# Nanobody mutations against a GspE N-terminal domain-containing protein

The target was a type II secretion system protein GspE N-terminal domain-containing protein from unclassified Candidatus Melainabacteria.

Target sequence, possibly a single domain: MTTKKYLLGEILISLGVLTEVQLNLALKKQEEMDAQGKEHKPIGQILLEHGFISPNDLIEAIKIQTKQKEPI

Starting nanobody, numbered sequentially like the target: QVQLQESGGGLVQPGGSLRLSCAASGSISRIGKMGWYRQAPGKQREQVATITGIGFIDYADSVKGRFTISRDNAKNTVYLQMNSLKPEDTAVYYCNARFKDSAGSGINSWGQGTQVTVSS

Predicted complex (target, then binder):
Amino acid sequence: MTTKKYLLGEILISLGVLTEVQLNLALKKQEEMDAQGKEHKPIGQILLEHGFISPNDLIEAIKIQTKQKEPI
Amino acid sequence: QVQLQESGGGLVQPGGSLRLSCAASGSISRIGKMGWYRQAPGKQREQVATITGIGFIDYADSVKGRFTISRDNAKNTVYLQMNSLKPEDTAVYYCNARFKDSAGSGINSWGQGTQVTVSS
């Protein structure tokens, strides 16, 4: 039995609202911003700003992510 | 294009069981969330059960404990086991699938629906 916890990007892909190509583009942008000393921007915000997902898509994915972290 | 074909509906007595199936076919990209919705005459379509590509499941409160959703990702097929059926479950049941097409556009595909009638 596995208890794998899925990352936000993986959840978004599992919902059918994000592709791996889009996720990788956003992750690369995040790395570039961090390397330039800019304030860290969460991946969900970058995905929204690039128009890859909607706010409702993000809310749905965050709800799933939160349920993975709920105490037993 | 993805096409959804429902099967398994019919007439059943209260307390009975039915199993719905929905197979996706056509030019299939990775399918994300799949699910079942229903619409009774004069009512709005409502969510019954959904399941994501990683197996996260959501049920409407009215069907929890009676209905079970499952999927076979290799066959792009989603199932709904409906037990302890009530007259209130009478509706047309629609399959839904969400995915991105090759251009990256979000797509919601719907089946034509299958009638479920629960009556004495």

All structures and binding effects here came from computation, not measurement.

## G32Q

For G32Q, the model expected binding to fall. G32, in the binder's CDR1, lay lightly against target residues I13 through G16, and with glutamine the binder could not be placed reliably. That close approach may have left little room for a side chain. The starting design remained the current lead.

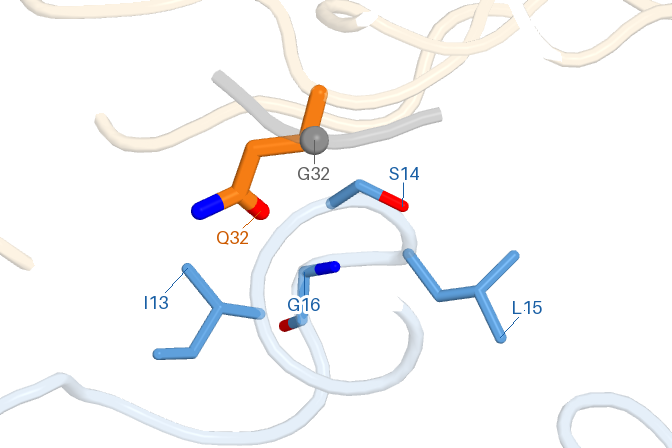
G32Q beside target I13, S14, L15 and G16, with the old side chain gray, the new one orange and target residues blue. In every panel, a dashed line is a polar contact in that particular model; some don't hold up in repeat predictions, and the text doesn't count them.

## G32E, G53K and K100I

With G32E, G53K and K100I present, the binder's hold was predicted to loosen. In CDR2, G53 had made a backbone hydrogen bond with target S14. In CDR3, K100 had bonded to the backbone of target V17 and F52, which isoleucine's side chain cannot do. Position 32 was also enlarged again, but the docking was uncertain and no single mutation could be blamed.

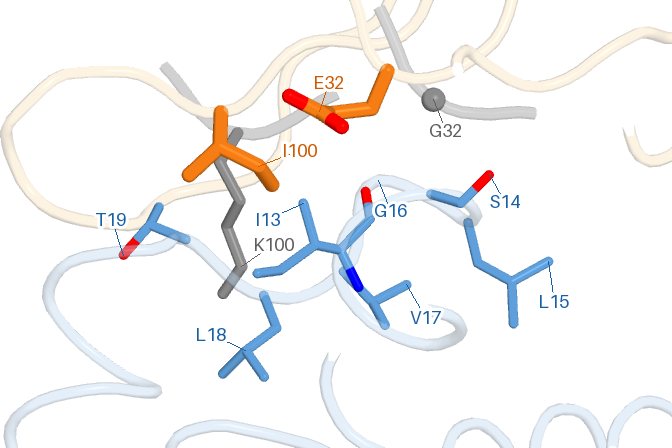
K100I and G32E with target residues I13 through T19.

## T52N

The binder was altered by T52N, and its predicted grip stayed about the same. Asparagine kept this CDR2 position's contact with target S14 and added a hydrogen bond to it. That bond may only have replaced one to water, and the mutation was not kept.

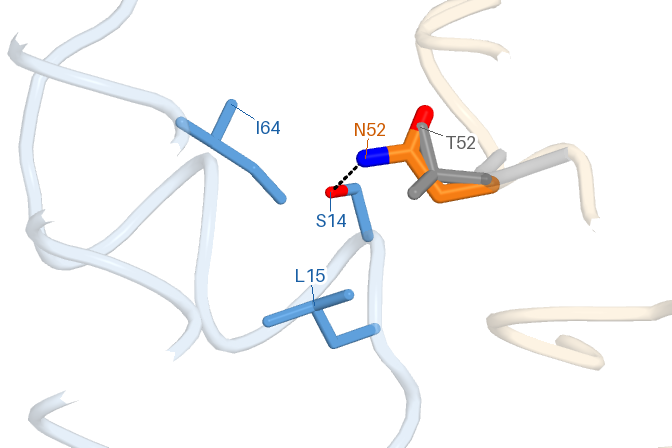
T52N with target S14, L15 and I64.

## R30K, T52K and K100I

On this prediction, R30K, T52K and K100I would make binding weaker. R30, in CDR1, had rested on target I13 and formed a salt bridge with E20. Lysine preserved that charge, while T52K put a new one beside target S14 and K100I again removed a hydrogen-bond donor. No dependable binding geometry emerged to separate these effects.

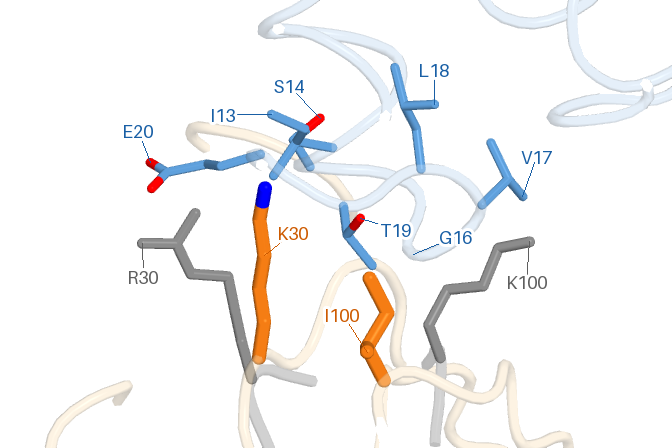
K100I and R30K, overlaid on the earlier design's pose, near target I13, V17, T19 and E20.

## K33R, I54T and F56Y

For K33R, I54T and F56Y, the model expected binding to fall. The binder's K33 had made backbone bonds with target S14 and L15 and a salt bridge with E60. In CDR2, I54 had covered target Y6 and S14, and F56 had met I64 and K67. Bulkier arginine or smaller, more polar threonine could have upset this fit, but the variant's placement was too uncertain to tell.

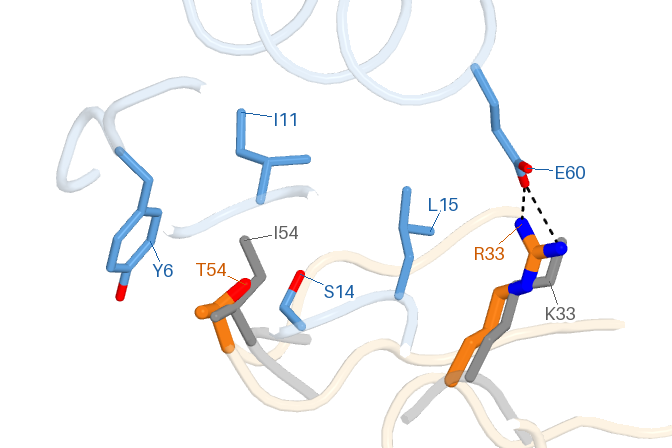
K33R and I54T with target Y6, I11, S14, L15 and E60.

## F56Y

With F56Y alone, the binder's hold was predicted to tighten. Tyrosine lay against target I64 and K67 just as phenylalanine had, so the contacts did not explain the gain, although a hydroxyl plausibly suited the lysine's polar surroundings. This variant became the current lead, suggesting that the previous loss had involved K33R or I54T.

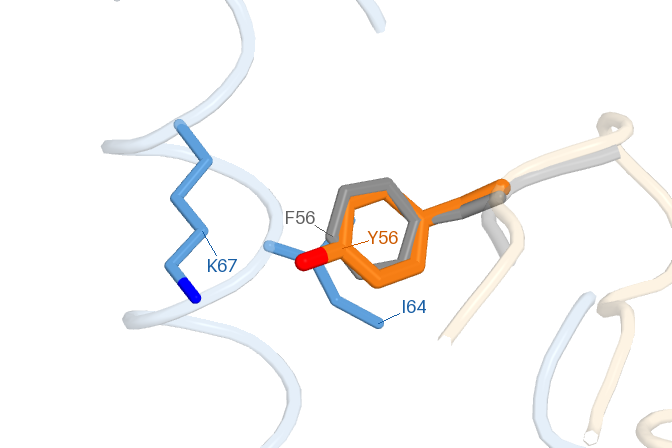
F56Y with target I64 and K67.

## F99P

The binder was altered by F99P, and its predicted grip was greatly loosened. F99, in CDR3, had only grazed target G16, yet the variant had no reliable docking. Proline restricts the backbone and lacks an amide hydrogen, so it may have distorted the loop between the binder's R98 and K100.

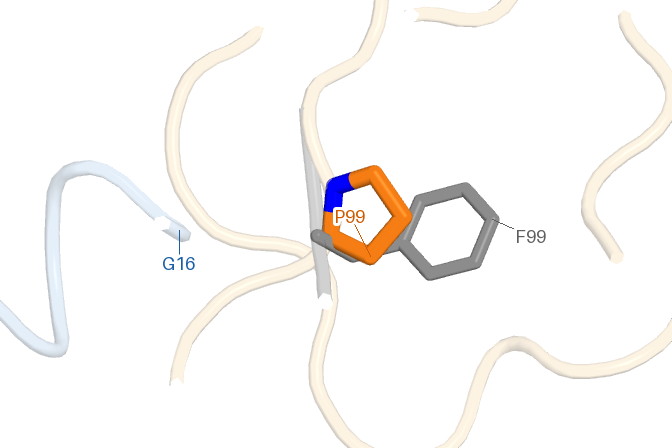
F99P, overlaid on the earlier design's pose, beside target G16.

## T52P, R98L and F99I

On this prediction, T52P, R98L and F99I would make binding much weaker. Leucine could not retain R98's salt bridges with target D57 and E60, proline might have strained CDR2 near target S14, and isoleucine replaced the ring near target G16. The modelled complex was too doubtful to show which mattered.

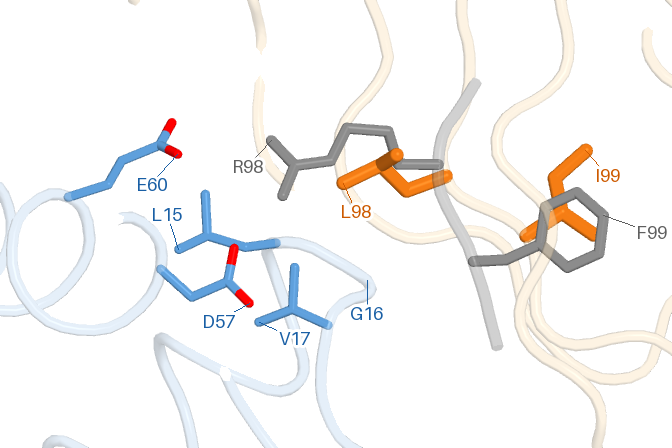
R98L and F99I, overlaid on the earlier design's pose, near target G16, D57 and E60.

## R30I, I54W and Y56V

For R30I, I54W and Y56V, the model expected binding to fall sharply. The variant removed the charge facing target E20, put a bulky ring beside target Y6 and S14, and gave up the ring against I64 and K67. Both crowding and lost coverage were plausible, but its position on the target was unresolved.

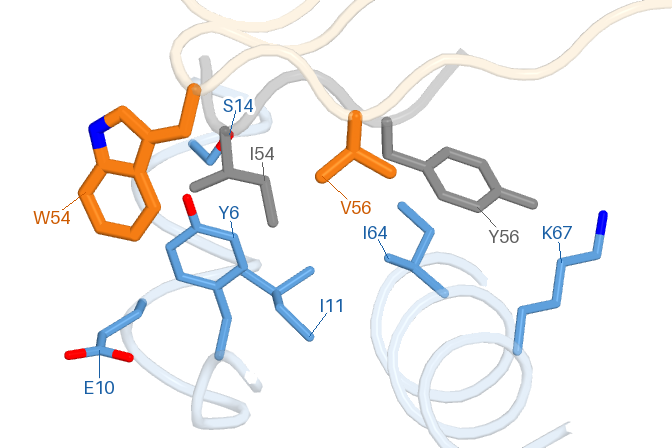
I54W and Y56V with target Y6, S14, I64 and K67.

## R98V and G106T

With R98V and G106T present, the binder's hold was predicted to tighten. Valine abandoned the salt bridges to target D57 and E60 and settled against G16. T106, also in CDR3, brushed target G16 and V17, where glycine had made no lasting contact, and the binder's Y56 gained a hydrogen bond to target K67. The salt bridges thus appeared dispensable, perhaps because exposed ion pairs compete with water. Both mutations entered the current lead.

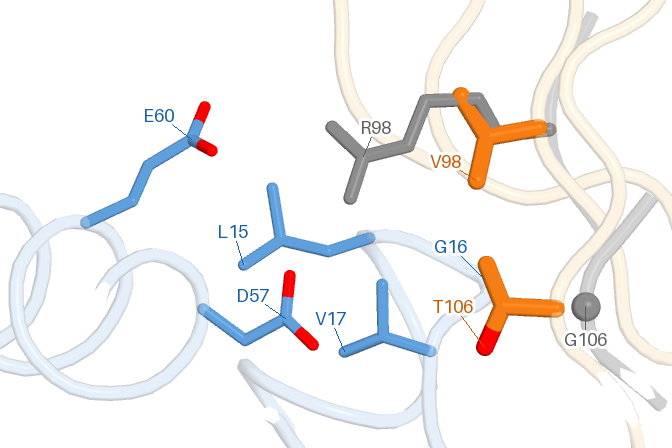
R98V and G106T with target G16, V17, D57 and E60.

## R30T, G53K and F99H

The binder was altered by R30T, G53K and F99H, and its predicted grip was tightened. K53 kept the backbone bond with target S14 and also nestled against that residue. R30, by then only skimming target I13, gave way to a threonine lightly touching G16 and T19. H99 grazed target G16 as phenylalanine had. The closer fit around S14 was a possible, untested explanation, and all three were carried forward.

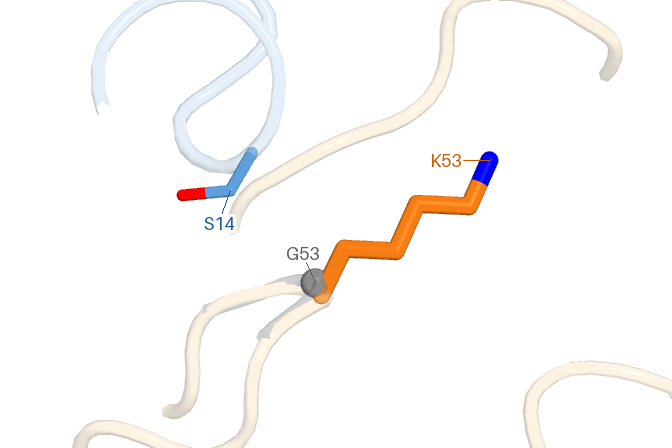
G53K with target S14.

## I28T and T52I

On this prediction, I28T and T52I would make binding stronger. The binder's I52 reached beyond target S14 to L15 and I64, and K53 and I54 gained hydrogen bonds involving their backbones with target S14. Position 28, in CDR1, made no persistent contact before or after. Hydrophobic coverage by I52 was therefore the likelier cause, consistent with polar asparagine having brought no gain, though it was not tested alone. Both joined the current lead.

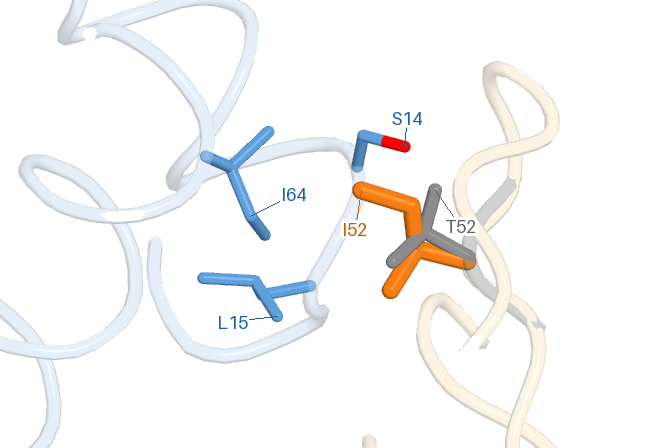
T52I with target S14, L15 and I64.

## I54M and T106M

For I54M and T106M, the model expected binding to fall sharply. M54 kept isoleucine's contacts and also reached target I11. However, T106 had by then seated against target V17, whereas M106 only brushed G16 and V17. The binder's K100 also lost target T19, and G104 lost its backbone bond to target Q22. This suggested that CDR3 had shifted, without isolating either mutation, and neither was kept.

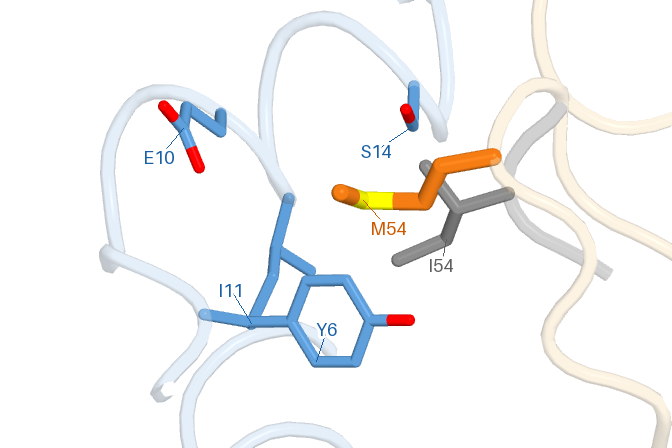
I54M with target Y6, E10, I11 and S14.

## K100F and G104L

With K100F and G104L present, the binder's hold was predicted to loosen greatly. F100 covered target G16 through T19 but lost lysine's bonds to the backbone of target V17 and F52. L104 gave up the bond to target Q22 and merely skimmed T19, while the binder's T106 came away from target V17. The added hydrophobic bulk apparently could not replace these polar anchors.

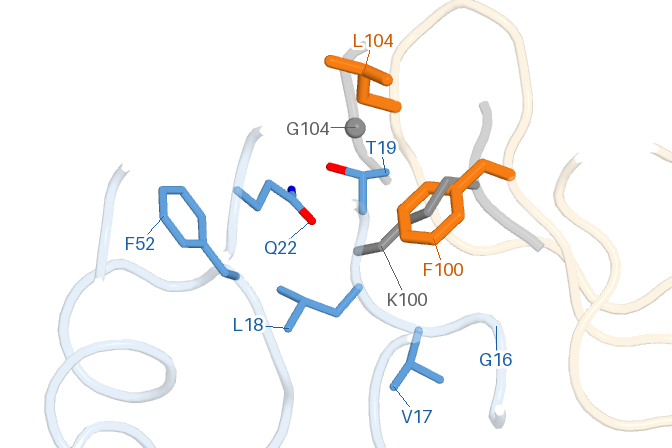
K100F and G104L with target G16 through T19, Q22 and F52.

## G32Y

The binder was altered by G32Y, and its predicted grip was greatly loosened. Tyrosine put a large ring where glycine had approached target I13 through G16, and no trustworthy placement resulted. As with glutamine and glutamate, lack of space was a reasonable inference.

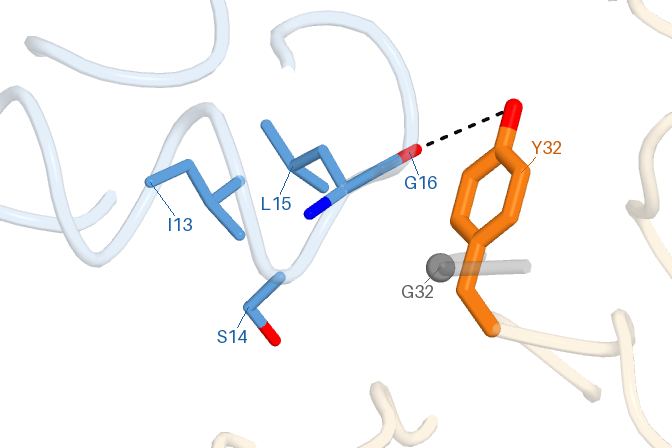
G32Y with target I13, S14, L15 and G16.

## K100E

On this prediction, K100E would make binding much weaker. Glutamate still touched target V17 and T19, added G16 and bonded to the backbone of V17 and L18, but lost the bond to target F52. The binder's Y56 regained a lapsed bond to target K67, which did not compensate. Lysine's amine probably suited backbone carbonyls that neither a carboxylate nor a hydrophobic side chain could satisfy. K100 was retained.

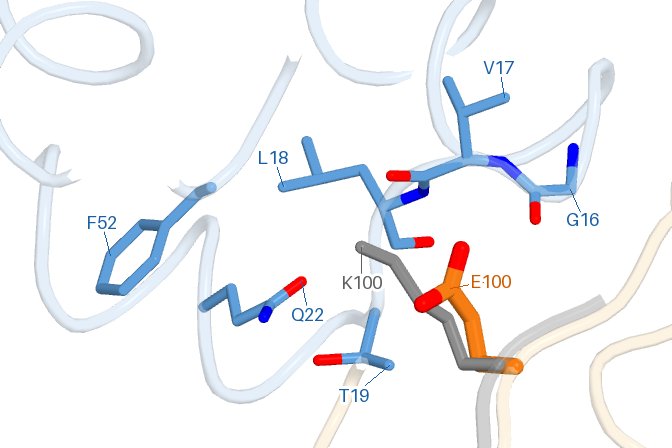
K100E with target G16 through T19, Q22 and F52.

## The resulting design

The best design carried I28T, R30T, T52I, G53K, F56Y, R98V, F99H and G106T. It was predicted to bind far better than the start, with a confidently modelled interface.

Its sequence: QVQLQESGGGLVQPGGSLRLSCAASGSTSTIGKMGWYRQAPGKQREQVATIIKIGYIDYADSVKGRFTISRDNAKNTVYLQMNSLKPEDTAVYYCNAVHKDSAGSTINSWGQGTQVTVSS

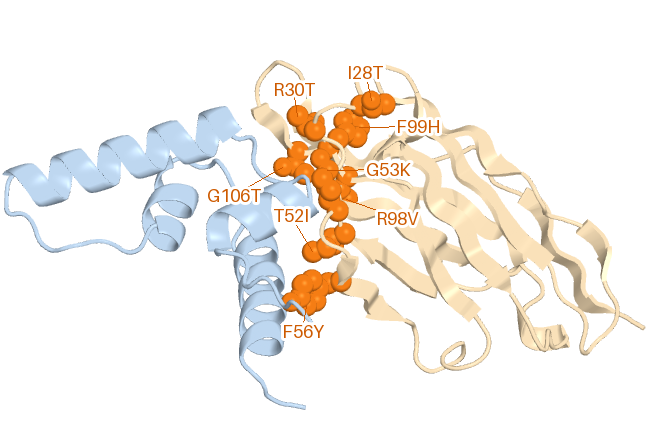
The whole final complex, with the target pale blue, the binder pale orange and side chains that differ from the start as orange spheres.

## What the predictions favored

The interface centered on target S14 through T19. Binder K33, K53 and I54 made backbone bonds to target S14, with K33 also engaging L15 and E60. The predictions favored hydrophobic isoleucines at binder positions 52 and 54, covering target L15, I64 and Y6, and tyrosine at 56 against target I64.

In CDR3, they favored lysine at 100 for the backbone of target V17 and F52, compact V98 and T106 against target G16 and V17, and glycine at 104 bonding to target Q22. Salt bridges from binder positions 30 and 98 appeared unnecessary.

The clearest things to avoid in the binder were enlarging G32, placing proline at 99 and reversing the charge at 100. Replacing K33, I54 or G104, or lengthening T106, also accompanied predicted losses, though only alongside other mutations.